The starting design, an antibody Fv, had no reliably predicted position on its target, a putative secreted protein (Por secretion system target) from Flavobacteriaceae. All structures and binding outcomes here were computed, not measured.

Target sequence: MKHIYFFLIFTAVFCLSVQNGFAQDNPSINYPKQNIEGLSVFPNPVGNNASTVYITSSNKFAIKKVAIYNVLGKQIKSTITTRKELDISSLNSGVYILKITEGTVSETRKLVIK

Starting design: VH: QVQLQESGPGLVKPSETLSLTCTVSGFSISRYNLHWVRQAPGKGLEWLGVIHYRGRADYNTPFTSRLTISVDTSKNQFSLKLSSVTAADTAVYYCAREKNDYFDHWGQGTLVTVSS VL: EIVLTQSPDFQSVTPKEKVTITCRASQSVAIFLHWYQQKPDQSPKLLIKHVSTLESGIPSRFSGSGSGTDFTLTINSLEAEDAATYYCQQDLSSPETFGQGTKLEIK

Computed backbone of the complex, before any changes:
């Protein structure tokens, strides 16, 4: 009985501490301090008849590299552009990973083609 | 509360440099693209340029040789310098914040007159 | 450079009427077209982003439509407070550009 209450109290305190840590600044989630600010890919999901999605970021009009991978990790295609349009007309319905690079900074986004 | 406020001299002599400062509050200047737009009296809006949050500037083509946009993160300010001004540079000057693709907040504007 | 041409330049309108303002781009801007309202002696104010999405706090009488090169701002039942100059703006490519403006006045 006494040990059960102790573990429940300890667990509750630990959970609150972890929640507060995530709400503030969690050093264990020190993923890139340099990210692509304002990165957005839309529409997502995108309809299977669409030929284009749009990639926008706060580093507007800069040169970006967009690499498209299938779920097995194979790169299907890659393009270098300053434009917001990404041509998806050659892609079948499915799930893809976009790796978007601006300068030395990269981020990934999941793209869903219905 | 997001606010932007332009400041600077209202009168500048021809051939001199027009210098304006935009002071912002309610957001970190280092997280947004910041623009200058002007409007000559009775005329439409003219985009001058942008300073991207990482310090890269882009300028409208007619201004590439005369315009400098810079940021002072310690003062939460960004500025415009336009050299070799003429009467054609008389306008209300606005600073604006970009949220992704569009200007969601604007300063009140400041009139700069270029006159002898 | 992408030129945006608005029509009309000026329109005198009666309250409660439907008003239509057009913006034509010299080349496609896809969906990267936005609308601003500027009342006399005021700064521009964002109305519509990405062709048809109303900014928070904008009355539902405003709507936008179009794609590519031809865009429309519609005010379905004009109010007196809508007397202003309206600008379209594109940000598909640098330099960013505005239309020349459409001034609405109340009769």
């Amino acid at each position: 009985m006494k040990h059960i209450y102790f573990f429940l109290i300890f667990t509750a305190v630990f959970c609150l501490s972890v929640q507060n840590g995530f709400a503030q600044d969690n050093p264990s989630i020190n993923y890139p301090k340099q990210n692509i600010e304002g990165l957005s890919v839309f529409p997502n999901p995108v309809g299977n008849n669409a030929s284009t999605v749009y990639i926008t970021s706060s580093n507007k009009f800069a040169i970006k590299k967009v690499a498209i991978y299938n779920v097995l990790g194979k790169q299907i295609k890659s393009t270098i552009t300053t434009r917001k349009e990404l041509d998806i007309s050659s892609l079948n319905s499915g799930v893809y990973i976009l790796k978007i690079t601006e300068g030395t900074v990269s981020e990934t986004r999941k793209l869903v083609i219905k | 509360q997001v606010q932007l406020q332009e400041s600077g001299p209202g009168l500048v002599k021809p051939s001199e440099t027009l210098s304006l400062t935009c002071t912002v509050s309610g957001f970190s200047i280092s997280r947004y693209n910041l623009h200058w737009v002007r409007q000559a009296p009775g005329k439409g809006l003219e985009w001058l340029g942008v300073i991207h949050y990482r310090g890269r500037a882009d300028y409208n083509t007619p201004f590439t040789s005369r315009l400098t946009i810079s940021v002072d993160t310690s003062k939460n300010q960004f500025s415009l310098k336009l050299s070799s001004v003429t009467a054609a540079d008389t306008a209300v000057y606005y600073c604006a914040r970009e949220k992704n693709d569009y200007f969601d907040h604007w300063g009140q504007g400041t009139l700069v007159t270029v006159s002898s | 450079e992408i030129v945006l041409t608005q029509s009309p330049d000026f329109q005198s309108v009666t309250p409660k009427e439907k008003v239509t303002i057009t913006c034509r781009a010299s080349q496609s801007v896809a969906i990267f077209l936005h609308w601003y309202q500027q009342k006399p002696d005021q700064s521009p104010k964002l109305l519509i982003k990405h062709v048809s999405t109303l900014e928070s706090g904008i009355p539902s009488r405003f709507s936008g439509s179009g794609s590519g090169t031809d865009f429309t701002l519609t005010i379905n039942s004009l109010e007196a407070e809508d007397a202003a100059t309206y600008y379209c703006q594109q940000d598909l490519s640098s330099p960013e550009t505005f239309g020349q403006g459409t001034k609405l006045e109340i009769k």

Residues were numbered sequentially along each chain, not by an antibody scheme. Each variant was compared with its parent, the best design up to that point.

The first variant had arginine in place of both heavy-chain Tyr53 (CDR-H2) and light-chain Glu96 (CDR-L3), neither of which had defined contacts. It scored below the parent. The added positive charge left the complex unresolved.

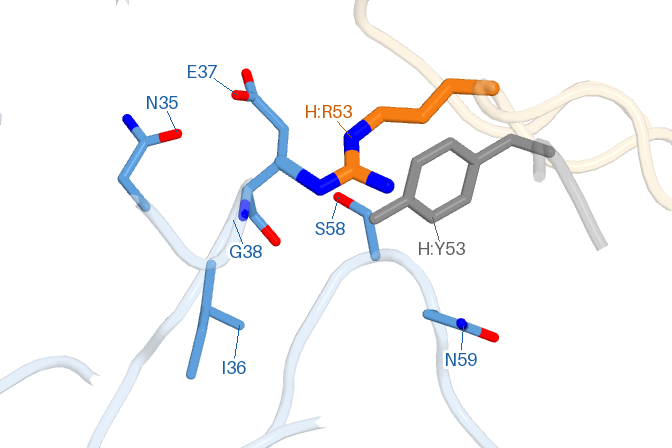
Arginine (orange) in place of heavy-chain Tyr53 (gray), near target Glu37, Ser58 and Asn59 (blue). Dashes in these pictures mark polar contacts in a single prediction; the text counts only contacts that most of the models share.

Next came glutamate in place of heavy-chain Asn33 (CDR-H1) and threonine in place of heavy-chain Arg54 (CDR-H2), also without assigned partners. Predicted affinity fell. This shift toward negative charge produced no dependable pose to explain the result.

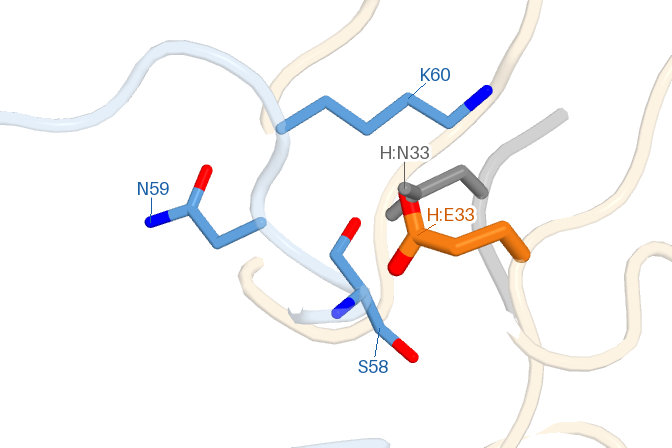
Glutamate in place of heavy-chain Asn33, with target Ser58, Asn59 and Lys60.

Glutamine in place of heavy-chain Asn33 was then paired with aspartate in place of heavy-chain Arg56 (CDR-H2). The variant was inferior by the score, its placement stayed uncertain, and the starting design remained the parent.

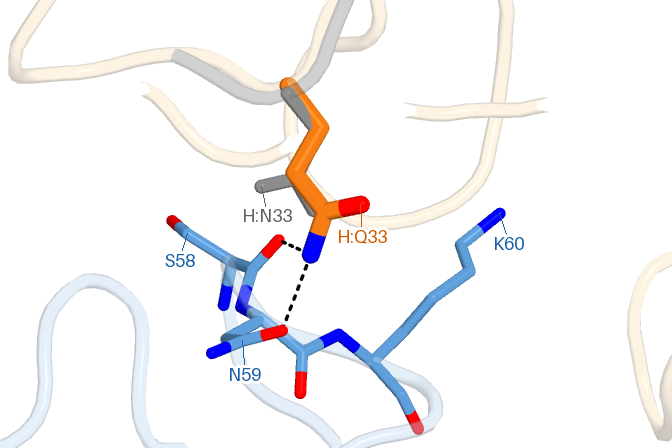
Glutamine in place of heavy-chain Asn33, near target Ser58 to Lys60, with the parent overlaid on the variant's pose.

Another variant carried tyrosine in place of heavy-chain His52, leucine in place of heavy-chain Tyr53 and histidine in place of light-chain Ile31 (CDR-L1). Predicted affinity rose, and it became the parent. A defined pose emerged: heavy-chain Tyr52 lay against target Lys60 and hydrogen-bonded to its backbone, heavy-chain Leu53 met target Ser58, and light-chain His31 met target Phe42. Footholds on both chains may have settled the orientation, though no replacement could be credited alone.

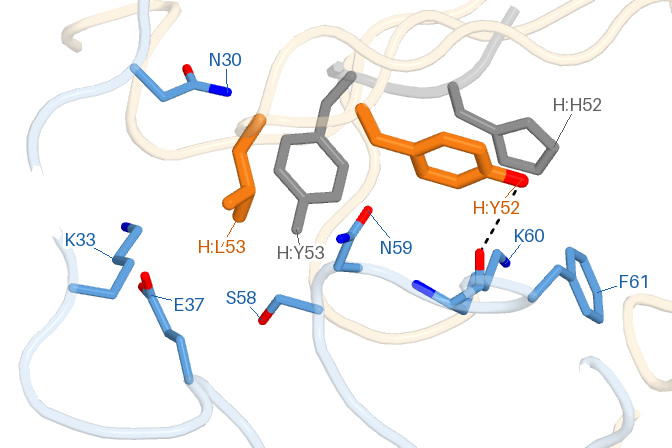
Tyrosine and leucine in place of heavy-chain His52 and Tyr53, near target Ser58 to Phe61.

Glutamate was put in place of heavy-chain Asp101 (CDR-H3), which formed a salt bridge with target Lys84, and lysine in place of light-chain Ser94 (CDR-L3), which touched target Phe61. The predicted effect was strongly negative, and the pose became uncertain. Either longer side chain may have been hard to accommodate, even though glutamate preserved the charge.

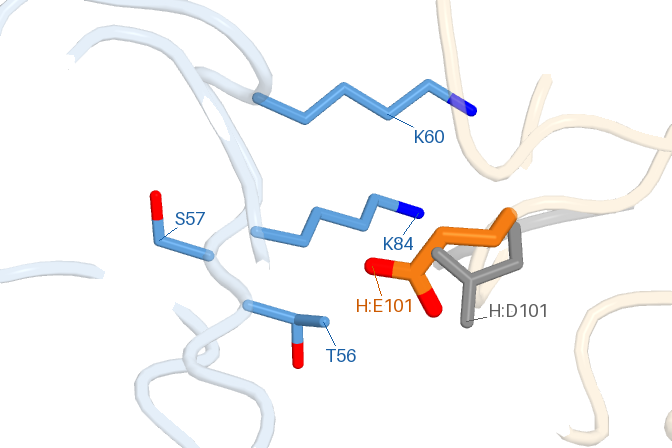
Glutamate in place of heavy-chain Asp101, overlaid on the parent's pose near target Thr56, Lys60 and Lys84.

Tryptophan in place of heavy-chain Leu34 (CDR-H1) and isoleucine in place of heavy-chain Lys99 (CDR-H3) altered positions without persistent target contacts. This variant scored above the parent and was carried forward. Neither new residue engaged the target consistently, so contacts did not explain the gain; an effect on loop shape was possible.

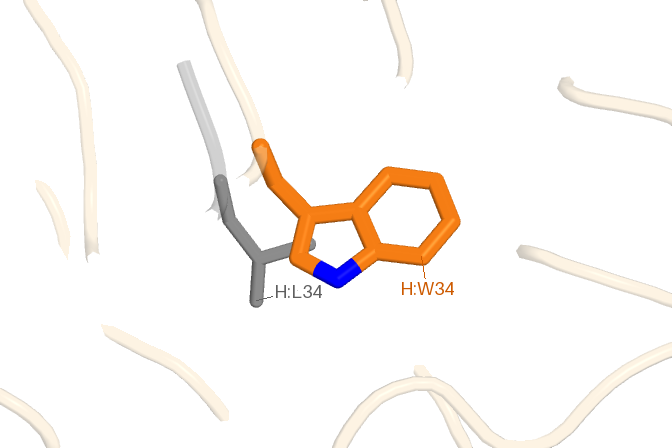
Tryptophan in place of heavy-chain Leu34, with no target residue near enough to show.

Heavy-chain Arg56 hydrogen-bonded to target Asn59 and the Lys60 backbone and touched target Ala62, while light-chain Ser94 met target Phe61. With glycine in place of the arginine and threonine in place of the serine, predicted affinity fell sharply. No reliable pose remained, perhaps because glycine removed the arginine's bonds and loosened the loop, although threonine could have contributed.

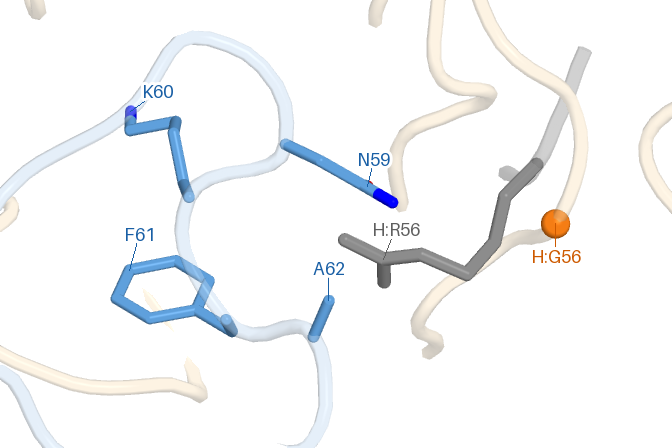
Glycine in place of heavy-chain Arg56, with target Asn59 to Ala62.

Aspartate was introduced in place of heavy-chain Arg54, which grazed target Asn35 and Glu37, and proline in place of light-chain Ser94, still against target Phe61. The variant was predicted to bind more tightly and became the parent. In a shifted pose, heavy-chain Asp54 and Tyr52 met target Phe61, and heavy-chain Tyr32 hydrogen-bonded to target Glu37. Light-chain Pro94 had no lasting contact, heavy-chain Arg56 left target Lys60 and Ala62, and heavy-chain Glu98 no longer lay against that lysine. The benefit plausibly came from the overall rearrangement.

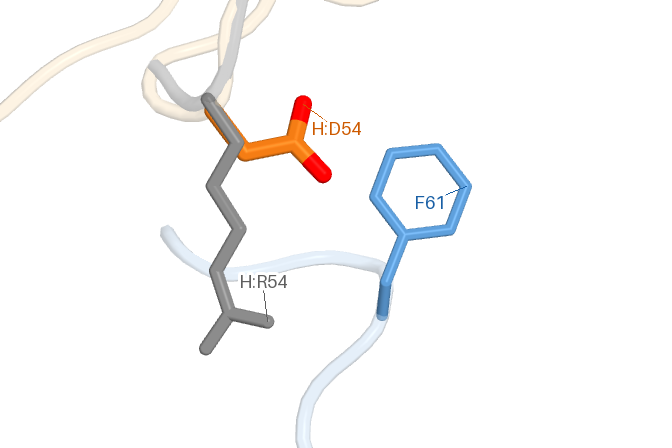
Aspartate in place of heavy-chain Arg54, beside target Phe61, with the parent overlaid on the variant's pose.

The next variant had tyrosine in place of both heavy-chain Asp101 and light-chain Leu92 (CDR-L3), and proline in place of light-chain His31. The aspartate had hydrogen-bonded to target Thr56 and paired with Lys60, the leucine's backbone had bonded to target Lys84, and the histidine had touched target Phe42 and Pro43. It scored below the parent. Both tyrosines rested on target Lys84, and the proline on target Phe42 and Tyr54. Target Lys60 lost its salt bridge and its hydrogen bond with heavy-chain Asn100, which aromatic contact probably could not offset.

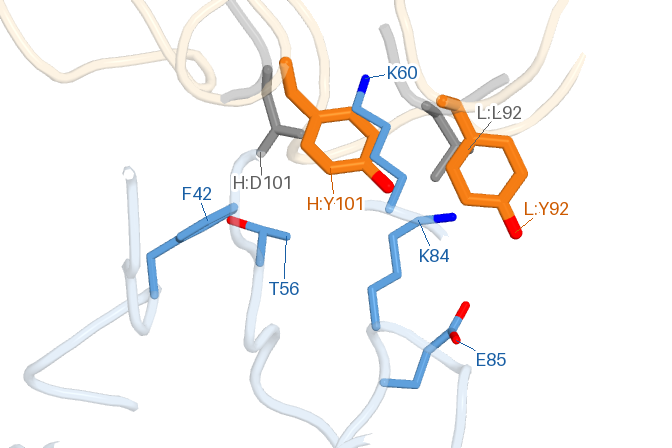
Tyrosines in place of heavy-chain Asp101 and light-chain Leu92, near target Thr56, Lys60 and Lys84.

Proline in place of light-chain His31 recurred with histidine in place of heavy-chain Tyr52, which lay against target Lys60 and Phe61. Binding was predicted to be much weaker. Heavy-chain His52 reached only target Phe61, the proline again traded target Pro43 for Tyr54, and heavy-chain Asn100 lost its bond to target Lys60. A looser hold on that lysine was a possible cause.

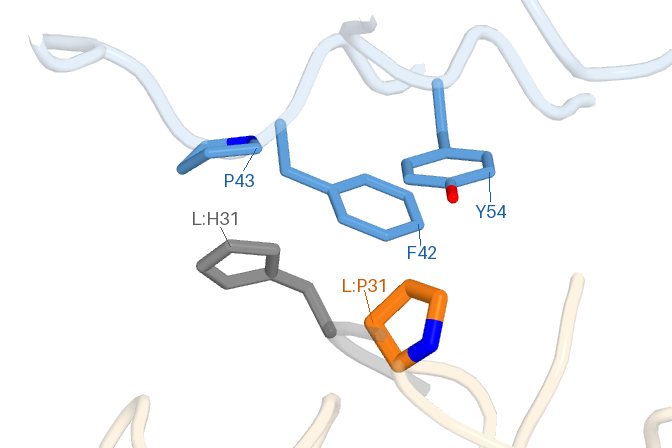
Proline in place of light-chain His31, with target Phe42, Pro43 and Tyr54.

Lysine in place of heavy-chain Tyr32 (CDR-H1), the partner of target Glu37, accompanied valine in place of heavy-chain Asp54, which touched target Phe61. The result was far inferior by the score. The lysine formed a salt bridge with target Glu37, but the pose moved, the valine only brushed target Asn59, and CDR-H3 lost hydrogen bonds to target Ser58 and Gly38. The new charge pair apparently did not compensate for this displacement.

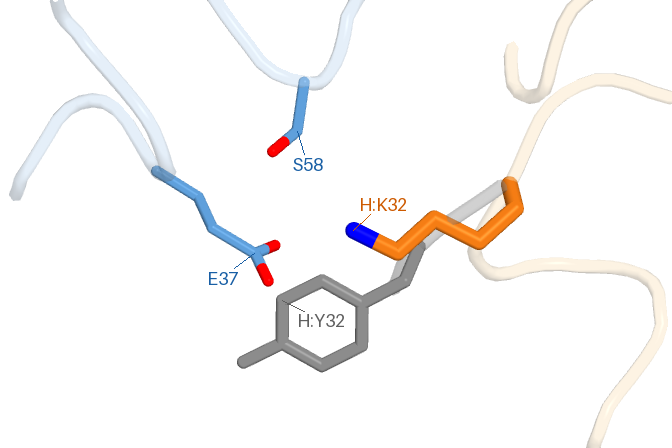
Lysine in place of heavy-chain Tyr32, with target Glu37 and Ser58.

Valine in place of heavy-chain Asp54 was then combined with tyrosine in place of light-chain Leu92; the old residues contacted target Phe61 and Lys84, respectively. The predicted effect was positive, and both were retained. Valine gave target Phe61 a nonpolar neighbor, while tyrosine kept the backbone bond to target Lys84 and also lay against that residue. Either could have helped. Both had appeared in lower-scoring variants, suggesting that their companions mattered.

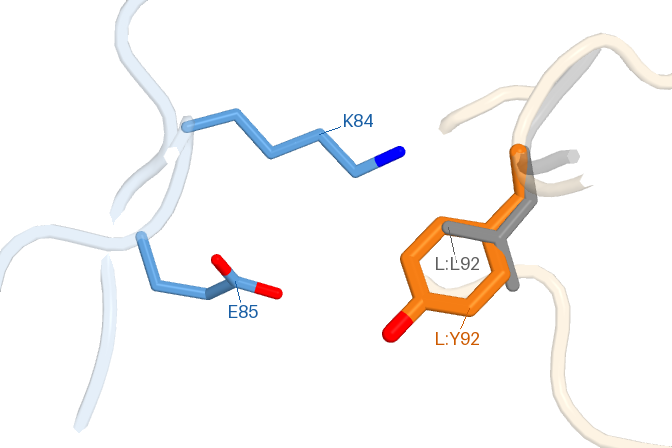
Tyrosine in place of light-chain Leu92, with target Lys84 and Glu85.

Histidine was put in place of heavy-chain Asn33, which hydrogen-bonded to the target Ser58 backbone, and isoleucine in place of both light-chain Phe32 (CDR-L1) and His50 (CDR-L2). Both rings had touched target Phe42, and the phenylalanine also reached target Tyr54, Thr56 and Lys84. Predicted affinity fell steeply, leaving no trustworthy pose. Branched side chains may have suited this aromatic patch poorly, or the new histidine may have disrupted the backbone bond.

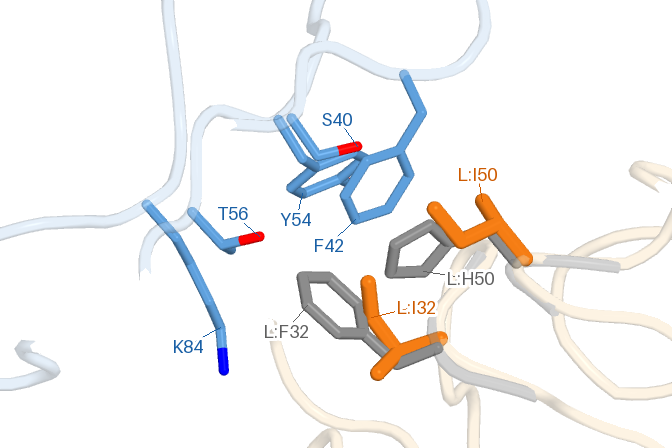
Isoleucines in place of light-chain Phe32 and His50, overlaid on the parent's pose near target Phe42 and Tyr54.

Arginine in place of heavy-chain Asn33 and histidine in place of heavy-chain Tyr52 changed residues contacting target Ser58, Lys60 and Phe61. The variant scored far below the parent and could not be placed reliably. Every replacement of this asparagine had been larger, consistent with limited room, but none was tested alone.

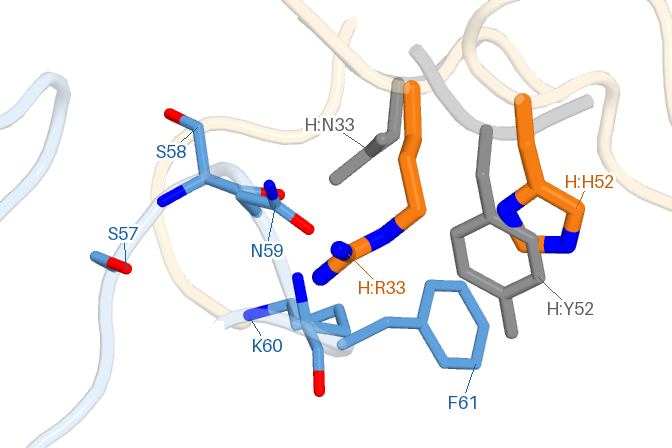
Arginine and histidine in place of heavy-chain Asn33 and Tyr52, overlaid on the parent's pose near target Ser57 to Phe61.

Histidine in place of heavy-chain Arg31, which skimmed target Ser28, Glu37 and Ser58, came with tyrosine in place of heavy-chain Asn100 (CDR-H3), which hydrogen-bonded to target Thr56, Lys60 and the Gly38 backbone. The predicted effect was large and negative. The histidine stayed peripheral. The tyrosine spread over target Gly38, Ser40, Thr56 and Ser57 but hydrogen-bonded only through its backbone, to target Lys60. Losing the compact amide's network was the likely cost.

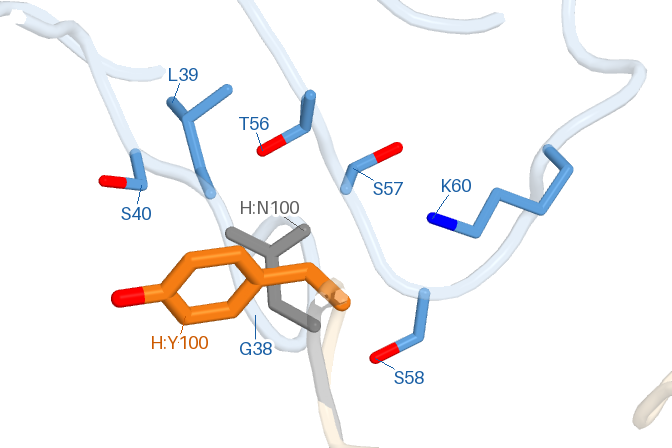
Tyrosine in place of heavy-chain Asn100, near target Gly38, Ser40, Thr56 and Lys60.

A further variant had valine in place of heavy-chain Leu53, which touched target Ser58 and Asn59; proline in place of heavy-chain Ile99, whose backbone bonded to target Ser58; and methionine in place of light-chain Phe32, on the aromatic patch. It was predicted to bind more weakly. Valine and proline preserved their positions' contacts, but methionine missed target Tyr54 and Thr56, and heavy-chain Tyr32 and Asn100 lost hydrogen bonds to target Glu37 and Thr56, respectively. A flexible chain perhaps covered the patch less well than a ring.

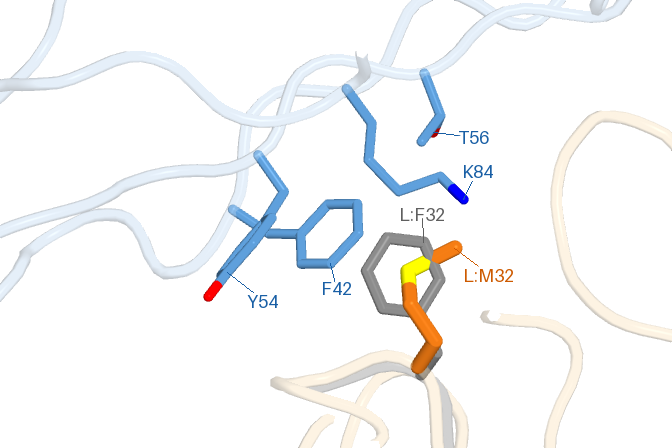
Methionine in place of light-chain Phe32, with target Phe42, Tyr54, Thr56 and Lys84.

Glycine in place of heavy-chain Arg56, now against target Phe61, was paired with tyrosine in place of heavy-chain Asp101, the partner of target Thr56 and Lys60. Predicted affinity fell markedly. The pose shifted, glycine made no stable contact, and tyrosine touched both partners without the hydrogen bond or salt bridge. Heavy-chain Tyr52 also left target Lys60, again suggesting that the hold on this lysine mattered.

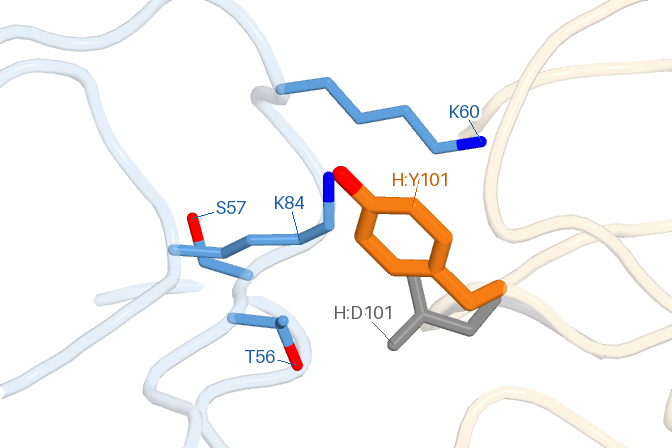
Tyrosine in place of heavy-chain Asp101, near target Thr56, Lys60 and Lys84, with the parent overlaid on the variant's pose.

The best design scored far above the start and had a confidently predicted interface. It had acquired heavy-chain Trp34, Tyr52, Leu53, Val54 and Ile99, and light-chain His31, Tyr92 and Pro94.

Final design: VH: QVQLQESGPGLVKPSETLSLTCTVSGFSISRYNWHWVRQAPGKGLEWLGVIYLVGRADYNTPFTSRLTISVDTSKNQFSLKLSSVTAADTAVYYCAREINDYFDHWGQGTLVTVSS VL: EIVLTQSPDFQSVTPKEKVTITCRASQSVAHFLHWYQQKPDQSPKLLIKHVSTLESGIPSRFSGSGSGTDFTLTINSLEAEDAATYYCQQDYSPPETFGQGTKLEIK

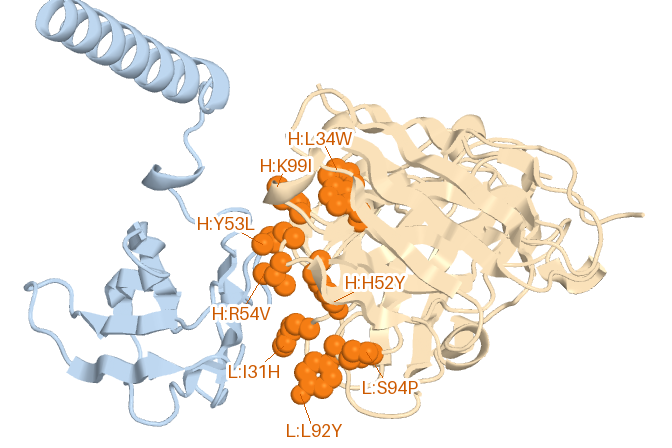
The final complex, with the target pale blue, the binder pale orange and replaced side chains as orange spheres.

Overall, the predictions favored a polar CDR-H3: acidic heavy-chain Glu98 and Asp101 paired with target Lys60, and compact heavy-chain Asn100 bonded to target Gly38, Thr56 and Lys60. Heavy-chain Asn33 and the Ile99 backbone held target Ser58, with heavy-chain Leu53 alongside, while heavy-chain Tyr32 bonded to target Glu37. Around this center, they favored rings and nonpolar surface: heavy-chain Tyr52 and Val54, joined by Arg56, at target Phe61; light-chain His31, Phe32 and His50 at target Phe42; and light-chain Tyr92 at target Lys84. Although replacements were always assessed in combination, the predictions argued against enlarging heavy-chain residues 33, 100 or 101, shrinking heavy-chain Tyr52 or Arg56, and removing the ring at position 32 of either chain.